A glutamate on a helix near the target's N-terminus stood out in this site: the starting antibody surrounded it with a salt bridge, hydrogen bonds and aromatic packing. The target was a thioesterase domain-containing protein from Actinomycetota, and the binder was an antibody Fv. All structures and binding outcomes here were predicted by computer, not measured.

Target sequence: MTTNSEEMRSLIDTGALTGGLGATMGIEVTEASAERVVARMPVEGNRQPYGLLHGGASCVLAESLGSIGSMIHADQFGRIAMGIEINATHHRSATQGHVTGVATPVHLGRTLATWDITITDDEDRKVCTSRLTCVLREAPKEA

Starting design: VH: QVQLVQSGAEVKKPGASVKVSCKAFGYTSLFYSIHWVRQAPGQGLEWVGWIITALADTNYAQKFQGRVTMTRDTSISTAYMELSRLRSDDTAVYYCARMYISLGLSYIWGQGTMVTVSS VL: DIQMTQSPSSVSASVGDRVTIACRASESISNRLNWYQQRPGKAPQLLIYAASKLFSGVPSRFSGSGSGTDFTLTINSLQPEDFATYYCQQSNSYPTTFGGGTKLEIK

Co-folded model of the target and the binder:
């Protein structure tokens, strides 16, 4: 890991890993490494027209988790990560409280990273399962 | 522990250019942006612009458009700010700072580089 | 551009005092307000982010409050090392802008 534990804790505590969209949606990262990424997201503020957690909000959570894991992995050898494909299956509605997403790696290569994400409600029931694939590229050499 | 170390003080004449460097030590990451902020003697802080380290994209405050160029070299963990057509009112300490662009906060600062513009 | 107005511009206080510094934005910035401390001859250091969240390693005598346009930094029981200049910064939109500073001097 190229990021020391103090730096990673600061990134988690400040909310830096979530970005602007994640801040708007109330996403809170609680663990982040190349082996596992965990975050919570409130249902309130992320509701679809019927009042249930928006399925697209689950997709944003899944994208965020896999992208964070991919960025941590790619950073170890000086590459950046960009999401290129996400899929999601919505198994159960969520009506209140929070959902928790857990990303674990499927494949961590030098050019591609693939993550499985499971999103559960406060009773640990599956709300959504997702897979994210990121391409890993060298950072541009010139500004 | 992450540290930003800037190049040394510069004395320039009006019309010249200056290029200030900002090297990161103890941590290499592409997660963050580098801000440049200046402080004229006895004055407050003024944002000059930023560069996204990972993408090399830049954003400059309007008053510096056309005169400032921000670049970086990821292989040596160094960012640069070049300011051209210097005027006496460009005399200031120039700081680099690391921030996450989505949060706008600057939590690690370089020591500052004094740039003096005088005839 | 969002203008940030700090008051007072300076304050004299004694060790052990409580000091309150105000910062006002020209338009709503939600909670996207940061506070910095700058000691003479040094770079600024982050104290508070997101209006009220204490940055790692910052003593608990510092606190921030506010939302929208009006924000406050409070220092309880001043210590000798707290005599410095304090700046607020809005991070809601670019260009990010700073208040004019509040110099805290020993009485």
């Amino acid at each position: 890991m190229t990021t020391n534990s103090e730096e990673m804790r600061s990134l988690i505590d400040t909310g830096a890993l979530t970005g602007g969209l994640g801040a708007t949606m109330g996403i809170e990262v609680t663990e982040a490494s190349a082996e596992r990424v965990v975050a919570r997201m409130p249902v309130e503020g992320n509701r679809q027209p019927y009042g249930l957690l928006h399925g697209g909000a689950s997709c944003v959570l899944a994208e965020s988790l896999g992208s964070i894991g991919s960025m941590i992995h790619a950073d170890q050898f000086g590459r950046i990560a960009m999401g290129i494909e996400i899929n999601a299956t919505h198994h159960r509605s969520a009506t209140q409280g929070h959902v928790t997403g857990v990303a674990t790696p499927v494949h961590l290569g030098r050019t591609l990273a693939t993550w499985d994400i499971t999103i559960t409600d406060d009773e640990d029931r599956k709300v959504c399962t997702s897979r994210l694939t990121c391409v890993l590229r060298e950072a541009p050499k010139e500004a | 522990q992450v540290q930003l170390v800037q190049s040394g003080a510069e004395v320039k004449k009006p019309g010249a250019s200056v290029k200030v460097s900002c090297k990161a030590f103890g941590y290499t990451s592409l997660f963050y942006s580098i801000h440049w902020v200046r402080q004229a003697p006895g004055q407050g802080l003024e944002w000059v612009g930023w560069i996204i380290t990972a993408l090399a994209d830049t954003n400059y405050a309007q008053k510096f458009q056309g005169r400032v160029t921000m670049t970086r070299d990821t292989s040596i963990s160094t960012a640069y700010m070049e300011l051209s057509r210097l005027r006496s009112d460009d005399t200031a300490v120039y700081y680099c700072a690391r921030m996450y662009i989505s949060l706008g906060l600057s939590y690690i600062w370089g020591q500052g580089t004094m740039v003096t513009v005088s005839s | 551009d969002i203008q940030m107005t700090q008051s007072p511009s300076s304050v004299s206080a004694s060790v052990g005092d409580r000091v309150t510094i105000a910062c006002r934005a020209s338009e709503s910035i939600s909670n996207r307000l940061n506070w910095y401390q700058q000691r003479p001859g040094k770079a600024p250091q982050l104290l508070i982010y997101a209006a009220s969240k204490l940055f790692s390693g910052v003593p608990s005598r510092f606190s921030g409050s506010g939302s929208g346009t009006d924000f406050t930094l409070t220092i309880n029981s001043l210590q000798p090392e707290d005599f410095a200049t304090y700046y607020c910064q809005q991070s809601n939109s670019y260009p990010t802008t700073f208040g004019g500073g509040t110099k805290l001097e020993i009485k």

Binder residues carry H: for the heavy chain or L: for the light, numbered sequentially along each chain; unprefixed residues belong to the target. The glutamate was E7, and its salt-bridge partner was H:R98. The site also took in the stretch from L11 to A16, a second helix bearing M71, I72 and D75, and the C-terminal tail. Each trial was built on, and compared with, the best design so far, called the incumbent.

Trial 1 made H:T28→S in CDR-H1, where the threonine only grazed D75. Predicted binding was weaker. The variant could not be placed reliably on the target, so no contact explained the cost of removing a methyl group.

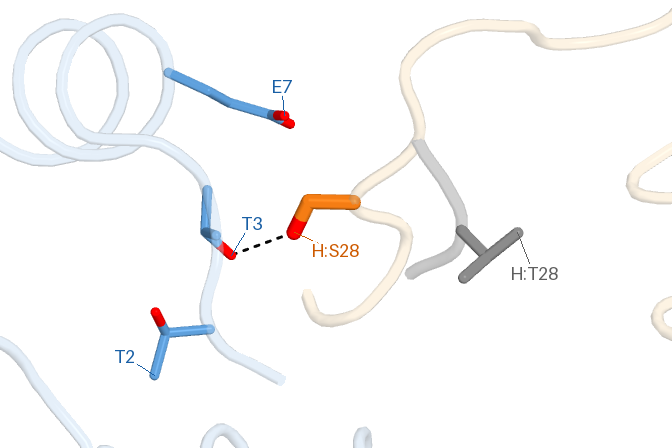
H:T28→S near T2, T3 and E7, with the old side chain gray, the new one orange and target residues blue. Dashes in these pictures mark polar contacts in a single prediction; the text follows the consensus of the predictions, so the two can differ.

Trial 2, H:L30→A, shortened a CDR-H1 leucine that lay against G78 and hydrogen-bonded to D75 through its backbone. The result was a large predicted loss, with no dependable pose. Alanine can offer the same backbone bond, so the missing hydrophobic bulk was the likelier cause.

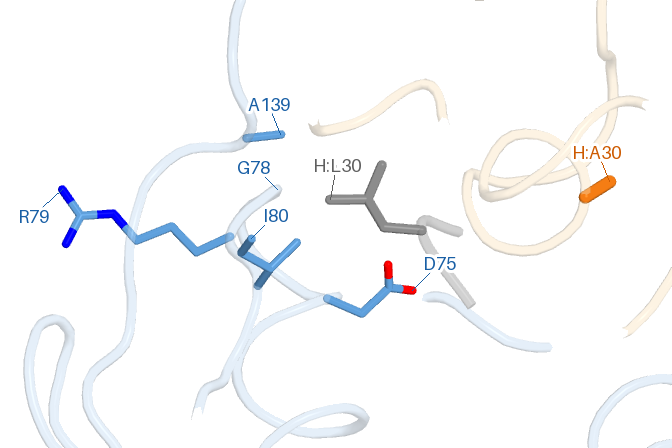
H:L30→A, overlaid on the incumbent's pose, with D75, G78, R79, I80 and A139.

In trial 3, H:A56→G removed the CDR-H2 methyl group that rested on A143, at the tip of the tail. Predicted affinity decreased, and the binding geometry was uncertain. Glycine may have both given up a small nonpolar contact and loosened the loop.

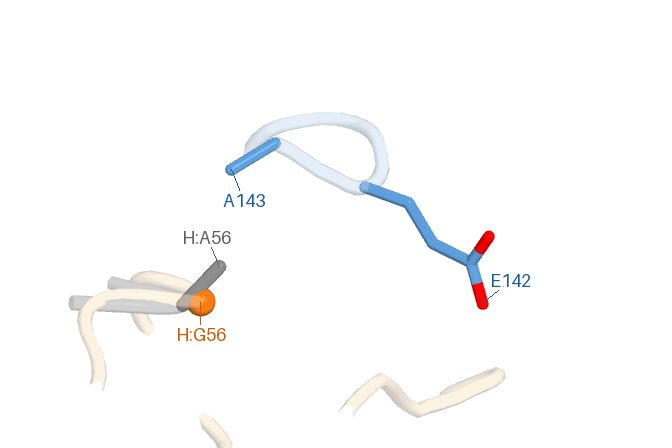
H:A56→G beside E142 and A143.

Trial 4 tested H:S29→F, replacing a CDR-H1 serine that brushed D75. The change was predicted to diminish binding. No trustworthy pose emerged to show how the ring sat in this version of the loop.

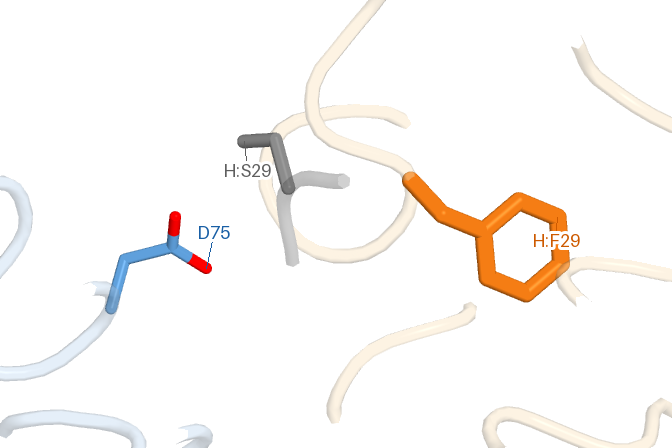
H:S29→F with D75.

Trial 5 moved to CDR-H3 with H:Y100→V. The tyrosine hydrogen-bonded to E7 and covered L11 and A16. Predicted binding was far weaker, and the complex could not be modelled with confidence. A short, branched valine probably could not reach the nonpolar patch, and it had no hydroxyl to offer.

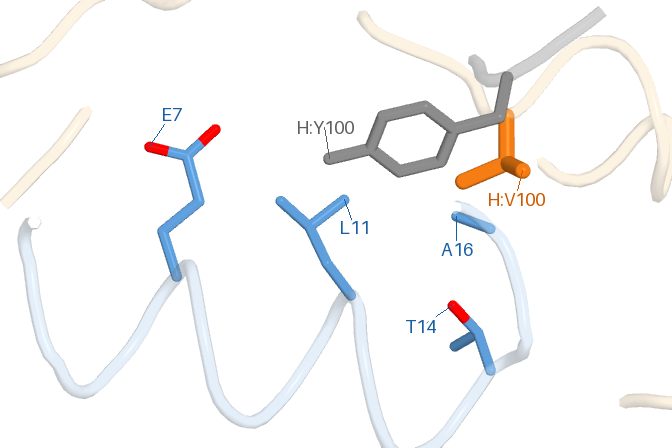
H:Y100→V among E7, L11, T14 and A16.

Trial 6, L:Y49→S, altered a framework tyrosine that leaned on T14 and hydrogen-bonded to the backbone of D13. It was expected to reduce affinity. No firm pose was available, but serine's hydroxyl presumably sat too close to the main chain to stand in for tyrosine's.

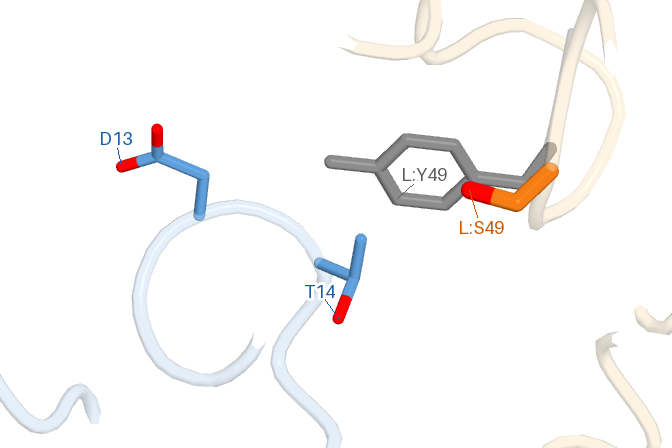
L:Y49→S beside D13 and T14.

Trial 7 combined H:S29→D + L:Y49→W, replacing the serine near D75 and the tyrosine on D13 and T14. The pair brought a predicted loss and an unsettled pose. Aspartate might have repelled D75, or tryptophan might have fitted poorly against T14; their effects could not be separated.

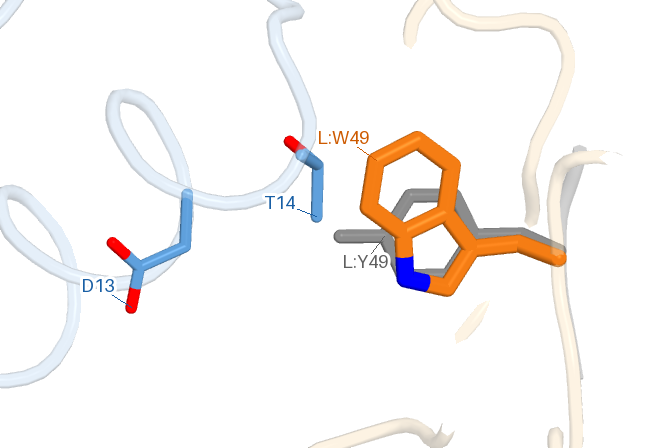
L:Y49→W, overlaid on the incumbent's pose, with D13 and T14.

In trial 8, H:L55→S replaced a CDR-H2 leucine in glancing contact with I80 and P140. Predicted affinity decreased. The variant's placement was unreliable, though a small polar group plausibly suited these nonpolar neighbours less well.

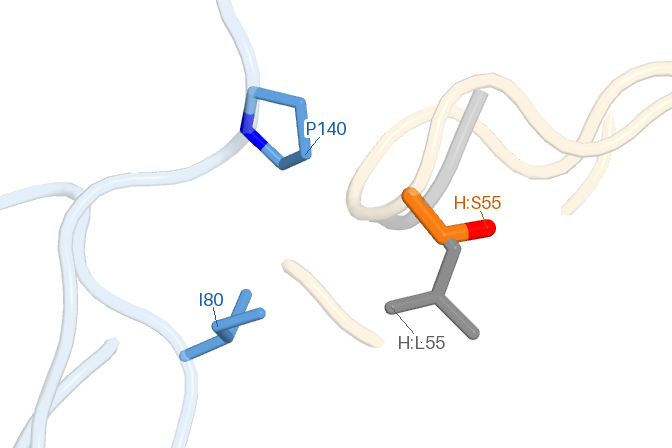
H:L55→S, overlaid on the incumbent's pose, with I80 and P140.

Trial 9 paired H:T28→S + H:Y107→D. The threonine skimmed D75, while the CDR-H3 tyrosine hydrogen-bonded to E7. Together the changes were predicted to boost binding, and both entered the incumbent. H:S28 now hydrogen-bonded to T2, H:D107 had no lasting target contact, and H:Y27 no longer lay on T3. The serine alone had been unfavourable in trial 1, so the outcome depended on H:Y107→D, which was never tried by itself. Removing that ring perhaps let the target's N-terminus settle differently against CDR-H1.

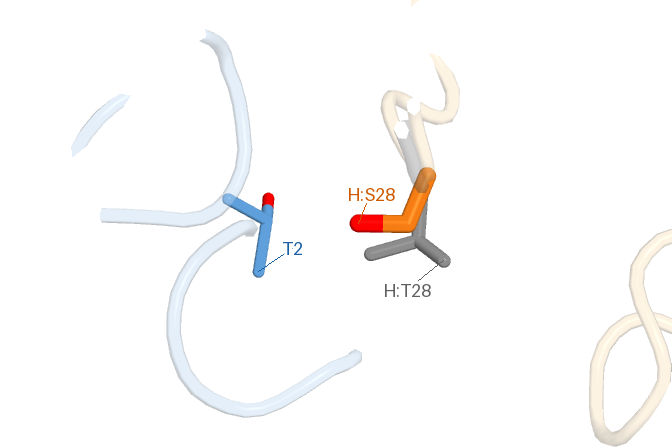
H:T28→S with T2.

Trial 10, H:Y100→F, took the hydroxyl from a ring that still covered L11 and A16 but no longer bonded to E7. Predicted binding was essentially unchanged, and the incumbent kept its tyrosine. Phenylalanine covered the same residues, suggesting that the ring did most of the work. Nearby, H:S102 gained a hydrogen bond to the G20 backbone, H:L103 traded T14 and G15 for G19, and H:F31 lost touch with L11.

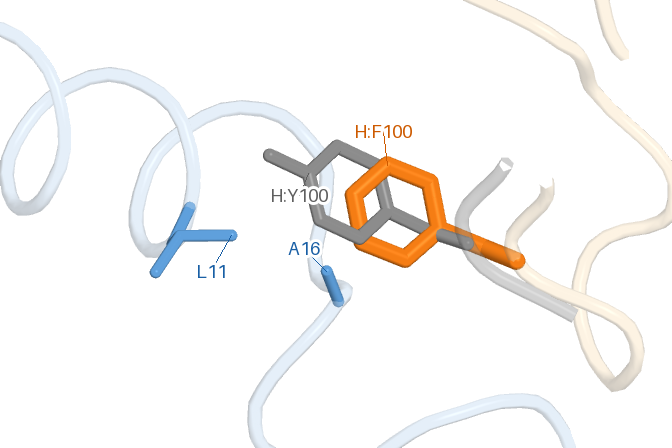
H:Y100→F against L11 and A16.

Trial 11 made H:Y100→D, exchanging the same ring over L11 and A16 for a carboxylate. Predicted affinity decreased sharply, leaving no credible pose. A short, charged side chain would probably cover this nonpolar patch poorly and be costly to strip of water.

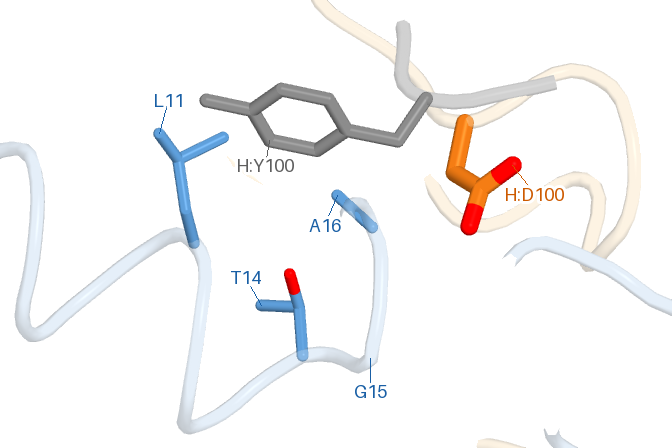
H:Y100→D with L11, T14, G15 and A16.

In trial 12, H:Y27→N replaced the CDR-H1 ring lying against E7. A predicted loss followed. The asparagine merely brushed N4, and farther off H:A56 lost its contact with A143. The smaller amide apparently could not replace the ring's broad surface against the helix.

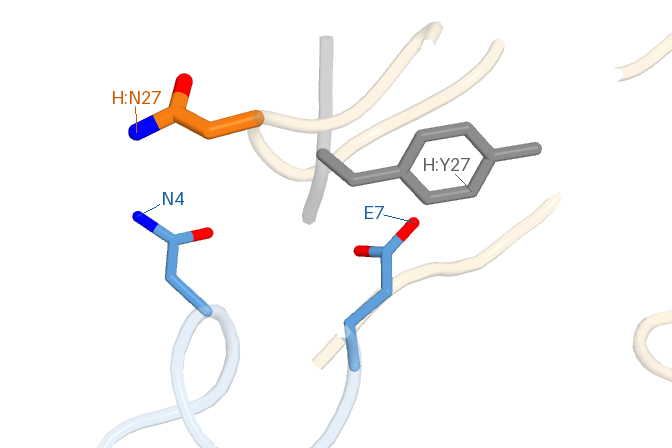
H:Y27→N near N4 and E7.

Trial 13 applied H:S29→F to the current incumbent, in which the serine lightly touched T3, E7 and D75. Predicted binding was far stronger, and the change was carried forward. The phenylalanine itself made no persistent target contact. Instead, H:S28 gained a backbone hydrogen bond to E7 and a hydrogen bond to D75, and H:Y32 bonded to E7. The H:R98 salt bridge disappeared, as did the contacts of H:F31 with L11 and H:L103 with G15.

The ring probably shaped CDR-H1 so that its neighbours met the acidic residues. The same change had produced a predicted loss in trial 4, so its value depended on one or both changes from trial 9.

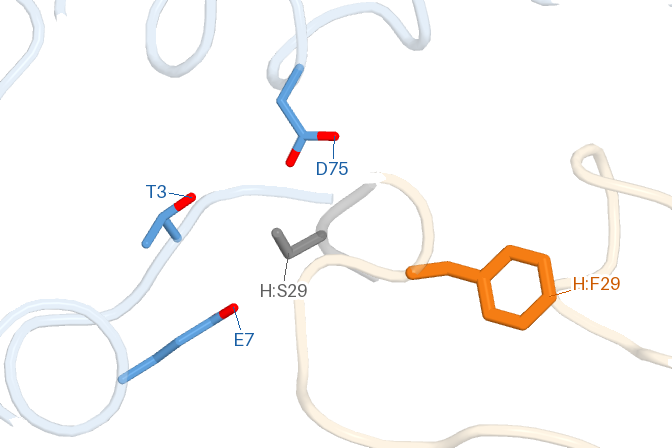
H:S29→F with T3, E7 and D75.

Trial 14, H:M99→T, changed a CDR-H3 residue with no stable contact to the target. It was expected to enhance affinity and joined the incumbent. Threonine also stayed off the target, but H:F31 regained L11. A smaller, β-branched residue may have adjusted how the loops sat together, although the contacts offered only that hint.

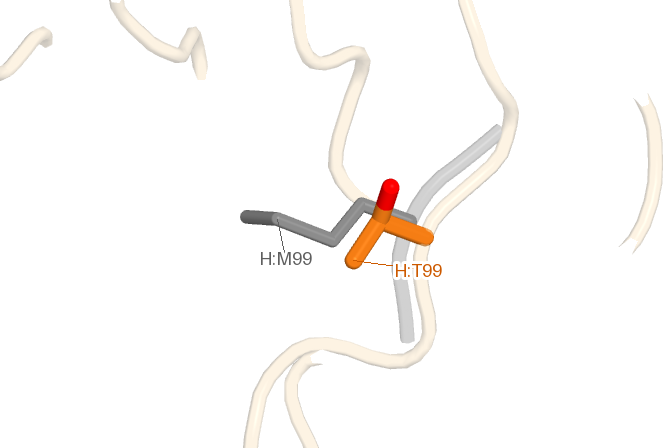
H:M99→T, with no target residue close enough to be drawn.

Trial 15 combined H:S28→T + H:A54→I. The serine hydrogen-bonded to T3 and D75 and, through its backbone, to E7; the CDR-H2 alanine just reached I80, A139 and P140. The predicted loss was large. Threonine kept the backbone bond but exchanged T3 and D75 for a further bond to E7. Isoleucine settled on I80 and H:L55 on P140, while H:F31 left I72. Breaking the serine's bridge between the N-terminus and the second helix was a plausible cause, but so was displacement by the bulkier isoleucine.

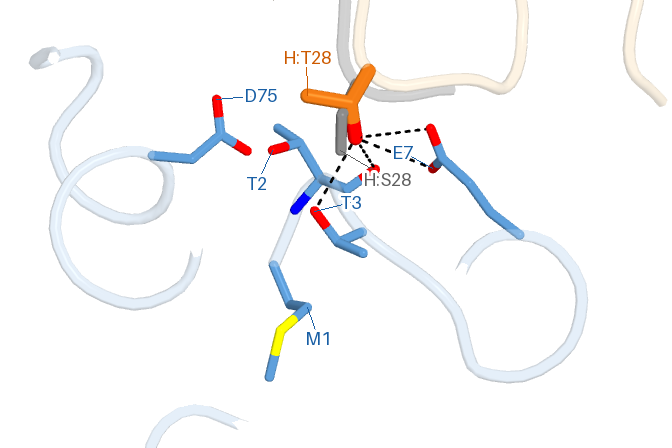
H:S28→T among M1, T2, T3, E7 and D75.

Trial 16 made H:Y100→H + L:Y49→A. By now the heavy-chain tyrosine hydrogen-bonded to S10 and covered L11, T14 and A16, while the light-chain tyrosine rested on T14. Predicted binding was weaker. Histidine retained only A16, alanine made no regular contact, and H:Y32 stopped packing against E7. Both changes thinned the cover around T14, so either could have contributed.

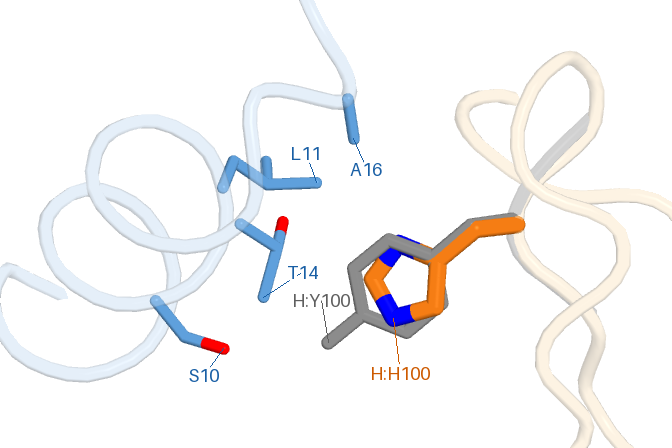
H:Y100→H with S10, L11, T14 and A16.

Trial 17, L:F55→S, replaced a CDR-L2 ring at the fringe of S10 and T14. Predicted affinity stayed about level, and the incumbent was retained. Serine did not engage the target, suggesting that this peripheral contact added little.

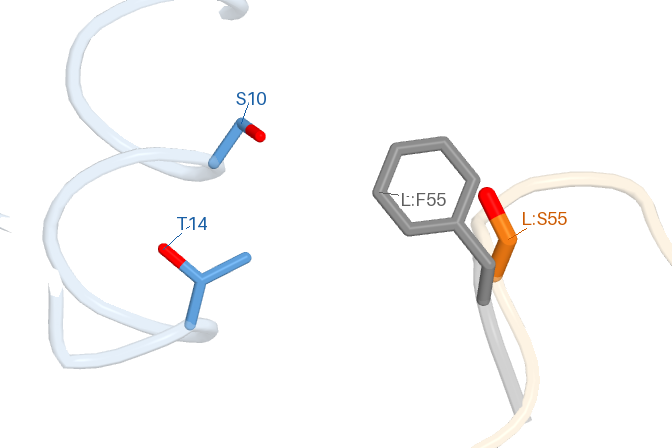
L:F55→S near S10 and T14.

The best design overall came from trial 14. It carried H:T28→S + H:S29→F + H:M99→T + H:Y107→D, and its predicted binding was far stronger than that of the start, with a confidently modelled interface.

Final design: VH: QVQLVQSGAEVKKPGASVKVSCKAFGYSFLFYSIHWVRQAPGQGLEWVGWIITALADTNYAQKFQGRVTMTRDTSISTAYMELSRLRSDDTAVYYCARTYISLGLSDIWGQGTMVTVSS VL: DIQMTQSPSSVSASVGDRVTIACRASESISNRLNWYQQRPGKAPQLLIYAASKLFSGVPSRFSGSGSGTDFTLTINSLQPEDFATYYCQQSNSYPTTFGGGTKLEIK

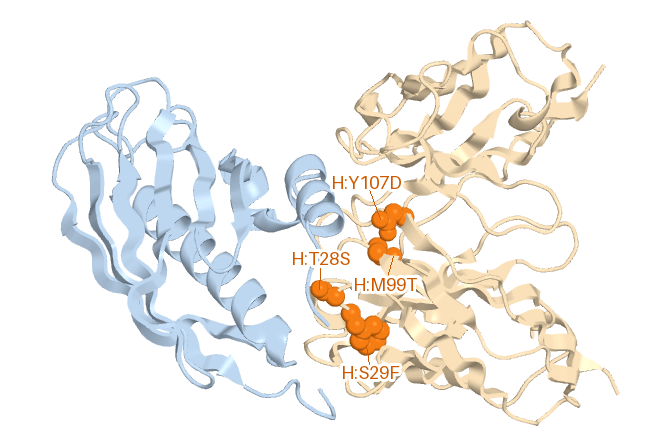
The whole final complex, with the target pale blue, the binder pale orange and side chains that differ from the start as orange spheres.

Taken together, the predictions favored a CDR-H1 that met the target's acidic residues with neutral hydrogen-bonding groups and rings: a small H:S28 linking T3, E7 and D75, H:Y32 on E7, and tyrosine over asparagine at H:27. H:F31, never varied, spanned both helices through L11, M71 and I72. The patch at L11 and A16 called for a large aromatic residue at H:100, either tyrosine or phenylalanine, with L:Y49 and H:L103 alongside on T14. At the tail, H:A56 supplied a small nonpolar contact, while the unvaried H:R72 bonded to the backbone of P140 and K141.

The predictions also favored residues with no direct hold on the target, namely H:F29 in the company of H:S28 and H:D107, and then H:T99. They argued against valine or aspartate at H:100, against trimming H:L30, H:L55, H:A56 or L:Y49, and against pairing threonine at H:28 with isoleucine at H:54.